Designing a minibinder for an archaeal HEPN domain

The binder covers a mostly helical surface, with adjoining loops, on a HEPN domain-containing protein from unclassified Candidatus Bathyarchaeota. This surface mixes hydrophobic patches with polar side chains and several arginines.

Target sequence: MSTSRLVGRMIRRAQEARKSADANLSTGLFNLACISAYQFIQLMIRARIIERTGAEPRARGITGLLKALAEALGREEEVSRFLEERKDDIAFLEELYGRSRREPSSCTHEEAERFVMIADRIVGFVESVVEEAGPS

Starting binder, 92 residues: DVVAVGLVFALEGFEVGDEPGARVFLEYLKQLRKAAKKQDGDEARALSRELRRALRPVKRALRKYADEHPFLRDILRELDDDDDDDDRRRRR

Backbone model:
Amino acid sequence: MSTSRLVGRMIRRAQEARKSADANLSTGLFNLACISAYQFIQLMIRARIIERTGAEPRARGITGLLKALAEALGREEEVSRFLEERKDDIAFLEELYGRSRREPSSCTHEEAERFVMIADRIVGFVESVVEEAGPS
Amino acid sequence: DVVAVGLVFALEGFEVGDEPGARVFLEYLKQLRKAAKKQDGDEARALSRELRRALRPVKRALRKYADEHPFLRDILRELDDDDDDDDRRRRR
Repeated sequence: MSTSRLVGRMIRRAQEARKSADANLSTGLFNLACISAYQFIQLMIRARIIERTGAEPRARGITGLLKALAEALGREEEVSRFLEERKDDIAFLEELYGRSRREPSSCTHEEAERFVMIADRIVGFVESVVEEAGPS
Repeated sequence: DVVAVGLVFALEGFEVGDEPGARVFLEYLKQLRKAAKKQDGDEARALSRELRRALRPVKRALRKYADEHPFLRDILRELDDDDDDDDRRRRR
């Protein structure tokens, strides 16, 4: 599969994950909403790294993936500021995702709504920094 | 409807040898089925069709590893039993 087709498929799956987060929120399935929103973040960051480097990143977790993206784009200072400003938000996502893998009814409605809001902020930042870096 | 897609992502979030994670996956399936029962008749049928469609490739994937990971047979039995129950309930 070509890099361009892989990236396109990953972005489509990310968009499906984002829609799933909303649908699960509306249905009252808050853990599944968090899991879907986490996959939205993962797929978008990984897709943009692969688009830039041609290779699957080895980094894990949101912080590691953002650092790998920063290096790929040459935007380390901007991404470091974002990571520092949002470190508590990112820690919140990682804890709730881990909790959802261990406990099937661990996330509240308010936590899941906050999770999705933070996920949108992170992906919005990723798309902005990619656009500012310009074509590779 | 994209509600069942969250279940697929929950499956992708655990490793094949992780029995505690697989048991949490079964609880998510039960939550989805309970949510389907709370919908009106047309929406309940639509969600049940979505679940059946989403589970087909999941069951296929799990069968590939069932010999190496016996707890996956328990999961497959639950998935198959629920399909039979859904068929009986959808009759009338």

At the start, the binder's N-terminus and first helix lie across target S20, A23, N24, I35 and Q39. Its second helix covers target L29, N31, L32 and the stretch from S100 to S105. All structures and binding effects here are computed by a model, not measured.

1. Q: What does V5I/E27F/A35G do to the starting design? A: It ranks far worse. Binder V5 originally rests on target S20 and E27 on target P104, while A35 grazes target T27 and L29. The edits enlarge two contacting side chains and put a flexible glycine in the second helix. The variant cannot be placed reliably, so no single cause emerges, and the starting design remains the running best.

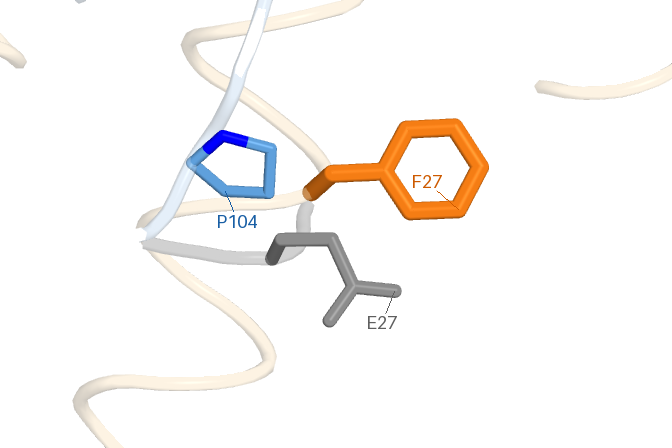
E27F beside target P104, laid onto the earlier pose, with the old side chain gray, the new one orange and the target blue. Only one of the repeated predictions is pictured each time, with dashes for its possible hydrogen bonds; the description keeps to bonds found in a majority of the models.

2. Q: How does V16E/P57E fare? A: It brings a large predicted loss and is dropped. Neither binder position had a steady contact with the target, yet the model no longer finds a dependable pose. Both edits add negative charge, but the contacts do not explain the result.

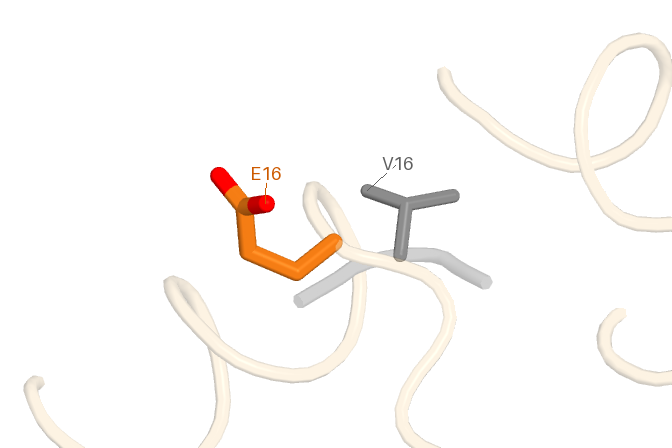
V16E laid onto the earlier pose, with no target residue near enough to draw.

3. Q: What follows from V2I/G6A/K34R? A: The variant is far less likely to bind, by the model, and is discarded. Binder V2 lay against target K19, S20 and A23, and the backbones of V2 and G6 both hydrogen-bonded to S20. Binder K34 had no steady partner. Added bulk may disturb this particular arrangement, though the new pose is too uncertain to tell.

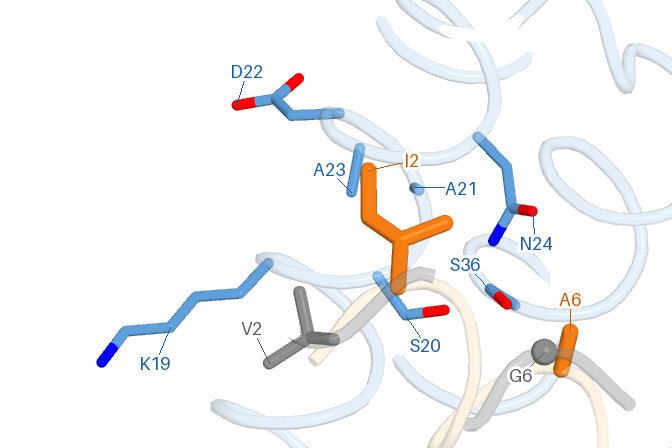
V2I/G6A laid onto the earlier pose, near target K19, S20, A23, N24 and S36.

4. Q: Where does V2P/G13V/I75V rank? A: Far below the running best, which stands. Besides replacing binder V2, the trial puts a branched side chain at G13, whose backbone hydrogen-bonded to target R101, and shortens I75, outside the interface. Without a trustworthy pose, the loss cannot be assigned to any one edit.

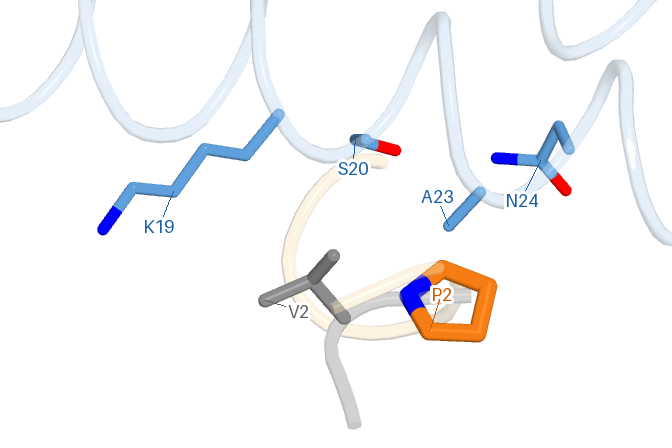
V2P laid onto the earlier pose, near target K19, S20, A23 and N24.

5. Q: What is the effect of V5S/G6H/E12D? A: It is predicted to weaken binding greatly and is not kept. Binder V5 and G6 both met target S20, and E12 formed a salt bridge with target R13. Histidine may be too large for so close an approach, and aspartate may fall short of R13, but there is no reliable structure to check either idea.

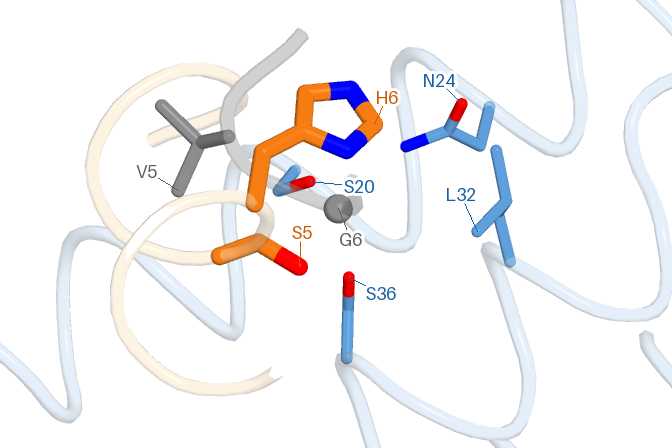
V5S/G6H laid onto the earlier pose, near target S20, N24, L32 and S36.

6. Q: How does D1S/V5G compare with the running best? A: It ranks far worse and is set aside. Binder D1 had no steady contact, while glycine removes the V5 side chain that rested on target S20. In this sequence, perhaps nothing compensates for that lost packing, though the variant's placement is uncertain.

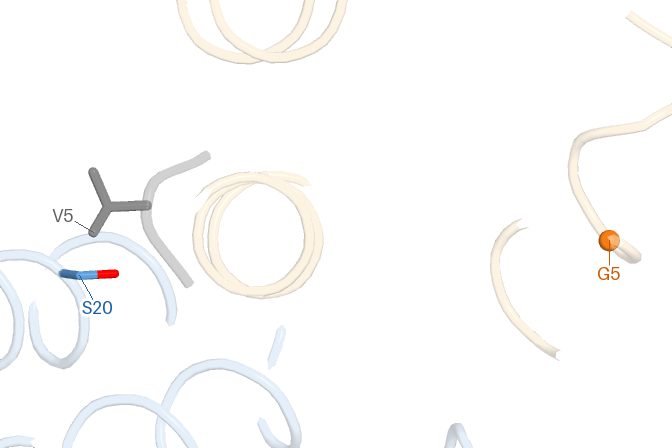
V5G laid onto the earlier pose, beside target S20.

7. Q: What happens with V2L/Y28L/A35Q? A: A large predicted loss leaves the running best unchanged. Binder Y28 nestled among target N31, L32, I35 and P104, hydrogen-bonding to N31 and the backbone of S100. Leucine has neither the ring nor the hydroxyl for this role. That is a plausible cause, but two other positions change and no convincing pose remains.

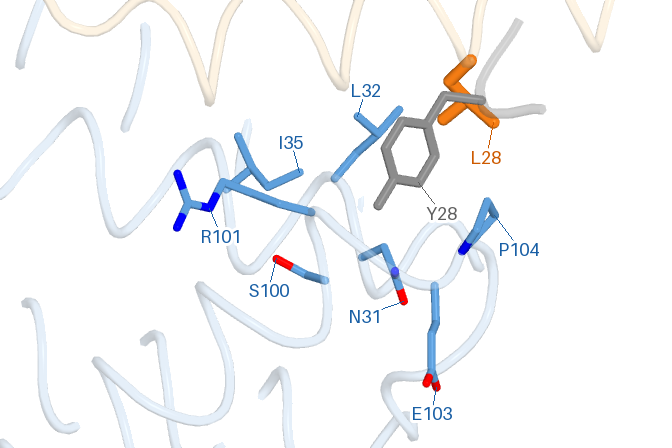
Y28L among target N31, L32, I35, S100 and P104.

8. Q: How does the model judge V2P/L7K/K64R? A: As far less likely to bind, so the edits are dropped. Binder V2 sat against target K19, S20 and A23, L7 only brushed target L32, and K64 had no steady partner. A charge near the hydrophobic target L32 could be unfavorable, but the variant does not dock clearly enough to show this.

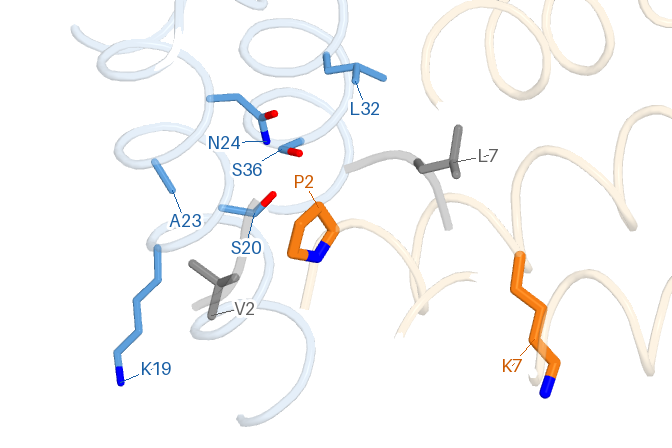
V2P/L7K laid onto the earlier pose, near target K19, S20, A23, N24, L32 and S36.

9. Q: What comes of F9W/Y28F/A35T? A: It ranks worse and is not carried forward. In a shifted pose, binder W9 adds contacts with target R13 and E16, and binder D18 gains a salt bridge to R13, but V2 lets go of target K19 and S20. Binder T35 only skims target P104. F28 preserves the ring's packing but lacks the hydrogen bonds to target N31 and S100, which suggests, without isolating it, a role for the tyrosine hydroxyl.

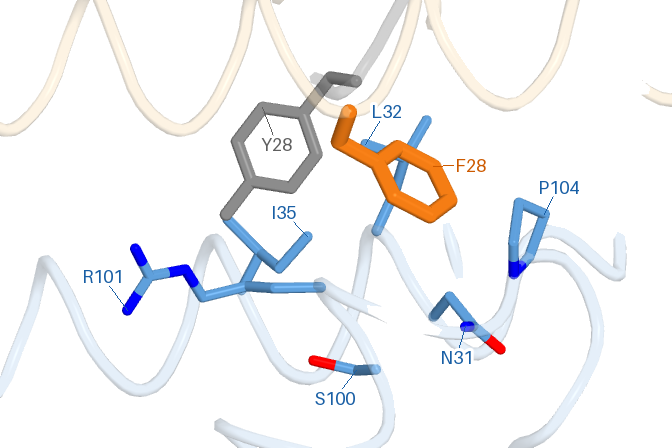
Y28F among target N31, L32, I35, S100 and P104, with the old binder laid onto the new pose.

10. Q: What does V2A/E12K do? A: It is predicted to weaken binding sharply and is rejected. Alanine offers target K19, S20 and A23 less surface than valine did. Lysine reverses the charge that paired with target R13, so repulsion is a reasonable guess, although the model settles on no clear pose.

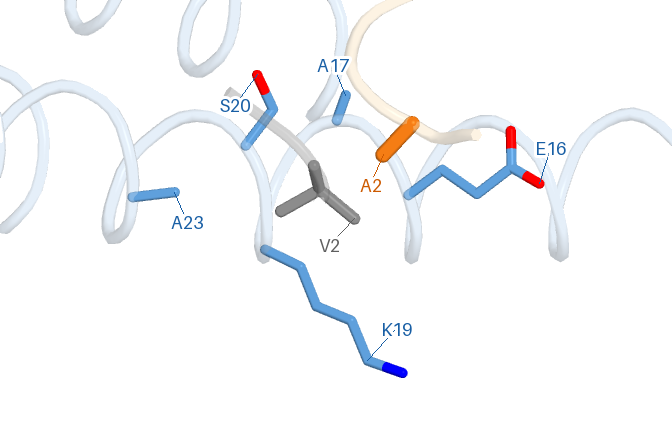
V2A laid onto the earlier pose, near target E16, A17, K19, S20 and A23.

11. Q: How does D1S/P20R fare? A: It brings a predicted gain and becomes the running best. Binder position 1 has no steady contact before or after. P20 had none either, but R20 lies along target R102 and hydrogen-bonds to its backbone, while binder V24 gains contact with target E103. The arginine's reach may outweigh the closeness of two positive charges, though the two edits are not separated here.

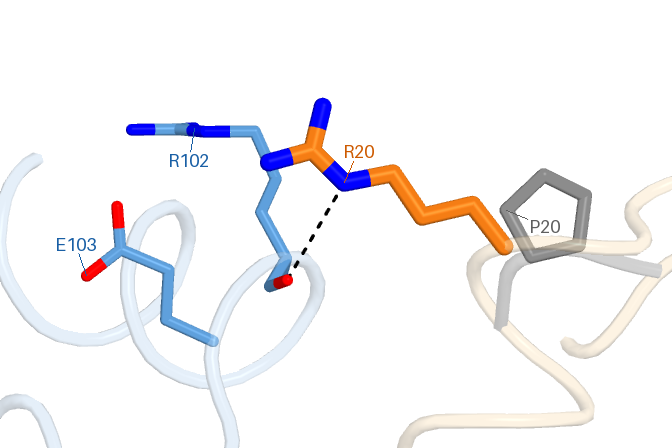
P20R beside target R102 and E103.

12. Q: What is the result of L7P/L32A/A35P? A: The design ranks far worse and is discarded. Binder L32 had rested on target L29 and L32, which alanine fails to reach. The light contacts at binder positions 7 and 35 vanish, V3 loses target A23 and N24, and F9 loses target L43. Both the missing hydrophobic contact and the prolines, which tend to disrupt helices, could contribute.

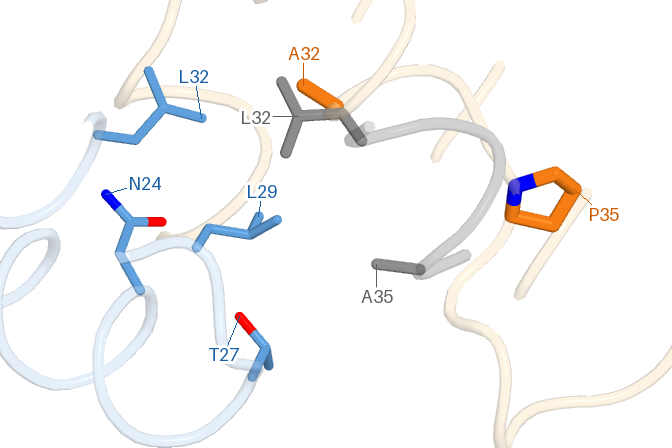
Binder L32A/A35P near target N24, T27, L29 and L32.

13. Q: Where does V2P/A4V/R89L rank? A: Better than the running best, which it replaces. Binder P2 keeps the backbone hydrogen bond to target S20 and the contact with A23, but no longer packs against K19 or S20. Binder V4 and L89 have no steady partners, so the contacts do not explain the gain. V2P also appeared in trials 4 and 8, so its accompanying edits and background seem to matter.

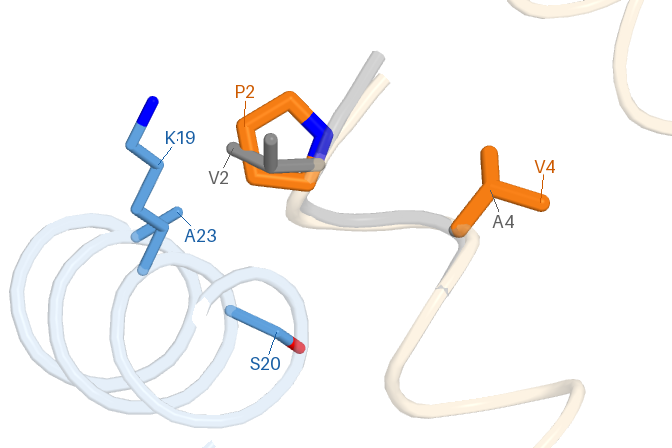
V2P/A4V near target K19, S20 and A23.

14. Q: What follows from V24L/E27M/Y28D? A: A large predicted loss, and the edits are dropped. Binder L24 and M27 keep their predecessors' partners, but D28 touches only target L32, giving up the tyrosine's hydrogen bonds and its packing with N31, I35 and P104. Binder Q31 also loses its bond to the target P104 backbone. Together with trials 7 and 9, this points to Y28 as a likely anchor.

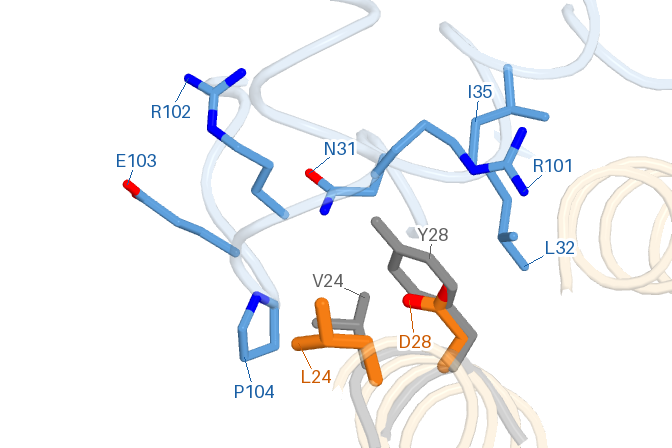
V24L/Y28D among target N31, L32, I35 and R101 to P104.

15. Q: What happens with V5G/G6A/G13V? A: It is predicted to strengthen binding and becomes the running best. The pose shifts. Where binder V5 leaned on target E16 and S20, the G5 backbone hydrogen-bonds to S20 and Q39. Position 6 trades its bond to S20 for alanine packing against target L32, and V13 merely grazes target R101, losing the bond glycine made. Binder S1 now bonds to target S20, P2 switches its bond to target N24 and V8 meets target Q39, while V3 loses its contacts. Each edit belonged to an earlier losing set, so together, in this background, they may let the first helix settle differently.

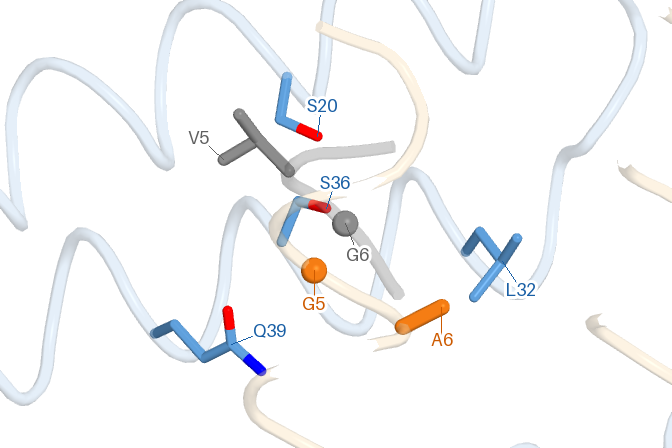
V5G/G6A near target S20, L32, S36 and Q39, with the old binder laid onto the new pose.

16. Q: What is the effect of A35L/A44G? A: Predicted binding is about unchanged, and the running best stays. Binder L35 rests on target T27, which alanine only brushed, and position 44 remains out of contact. Binder V4 and E12 gain contacts with target E16 and Q39, but G5 loses its bond to Q39 and A6 leaves target L32. These changes may cancel out.

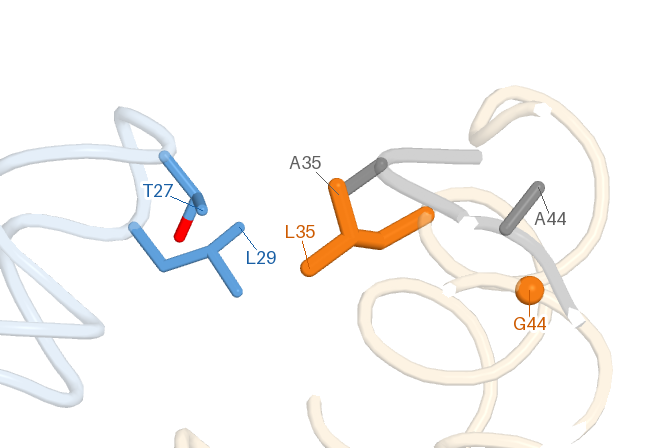
A35L/A44G, with target T27 and L29.

17. Q: How does P2E/D18Y compare with the running best? A: By the model, it is far less likely to bind, and it is not kept. Binder P2 sat on target A23 with a backbone bond to N24, and D18 formed a salt bridge with target R101. The edits put a charge at a nonpolar contact and remove one from an ion pair. Either could hurt, but no reliable pose distinguishes them.

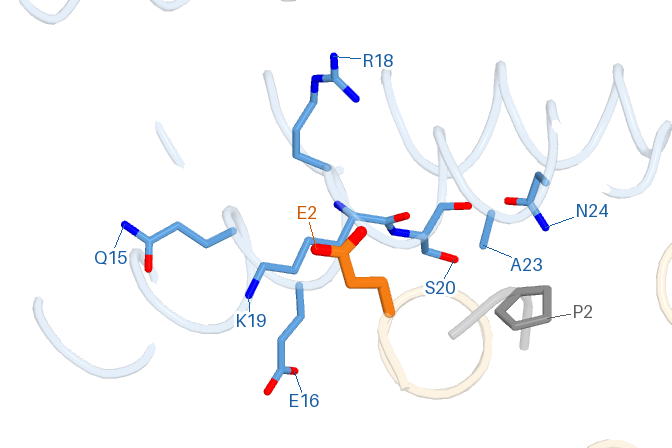
P2E laid onto the earlier pose, near target E16, K19, S20, A23 and N24.

The overall best is the design from trial 15. It carries D1S/V2P/A4V/V5G/G6A/G13V/P20R/R89L, ranks far better than the start and has a confidently predicted interface.

Final sequence: SPVVGALVFALEVFEVGDERGARVFLEYLKQLRKAAKKQDGDEARALSRELRRALRPVKRALRKYADEHPFLRDILRELDDDDDDDDRLRRR

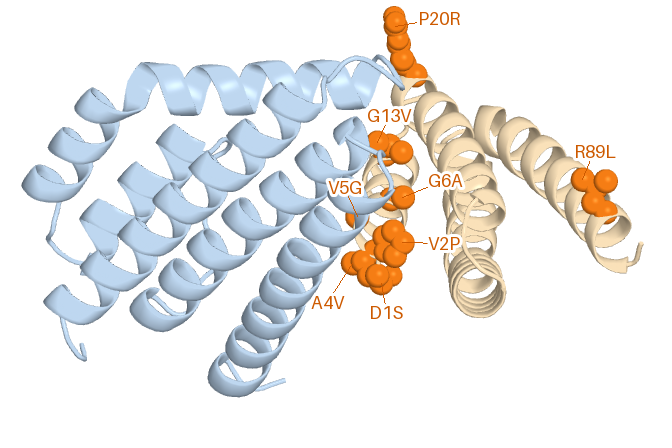
The whole final complex, with the target pale blue, the binder pale orange and side chains that differ from the start as orange spheres.

On the binder's second helix, the predictions favor tyrosine at position 28, with its ring against target N31, L32, I35 and P104 and hydrogen bonds to N31 and the backbones of S100 and E103. Around it, they favor aliphatic side chains at 24, for target R101 to P104, and at 32, for target L29 and L32. Binder E27 rests on target P104, and the polar Q31 bonds to target P104 and S105. Complementary charges complete this side, with binder R20 pairing with target E103 and D18 with target R101.

At the N-terminus and first helix, the predictions favor a close fit that relies on small residues. The backbones of binder S1, P2 and G5 supply hydrogen bonds to the patch formed by target S20, N24 and Q39. Among the nonpolar side chains, A6 meets target L32, V8 meets target Q39, and F9 covers target I35 and R101. P2, G5 and A6 are favored in this combination, since each also appears in variants that rank far worse.

The predictions argue against replacing binder Y28, trimming L32, putting prolines at helical positions 7 and 35, or removing acidic residues that face target arginines. Each of these warnings rests on trials with several edits, so none is established for one residue alone.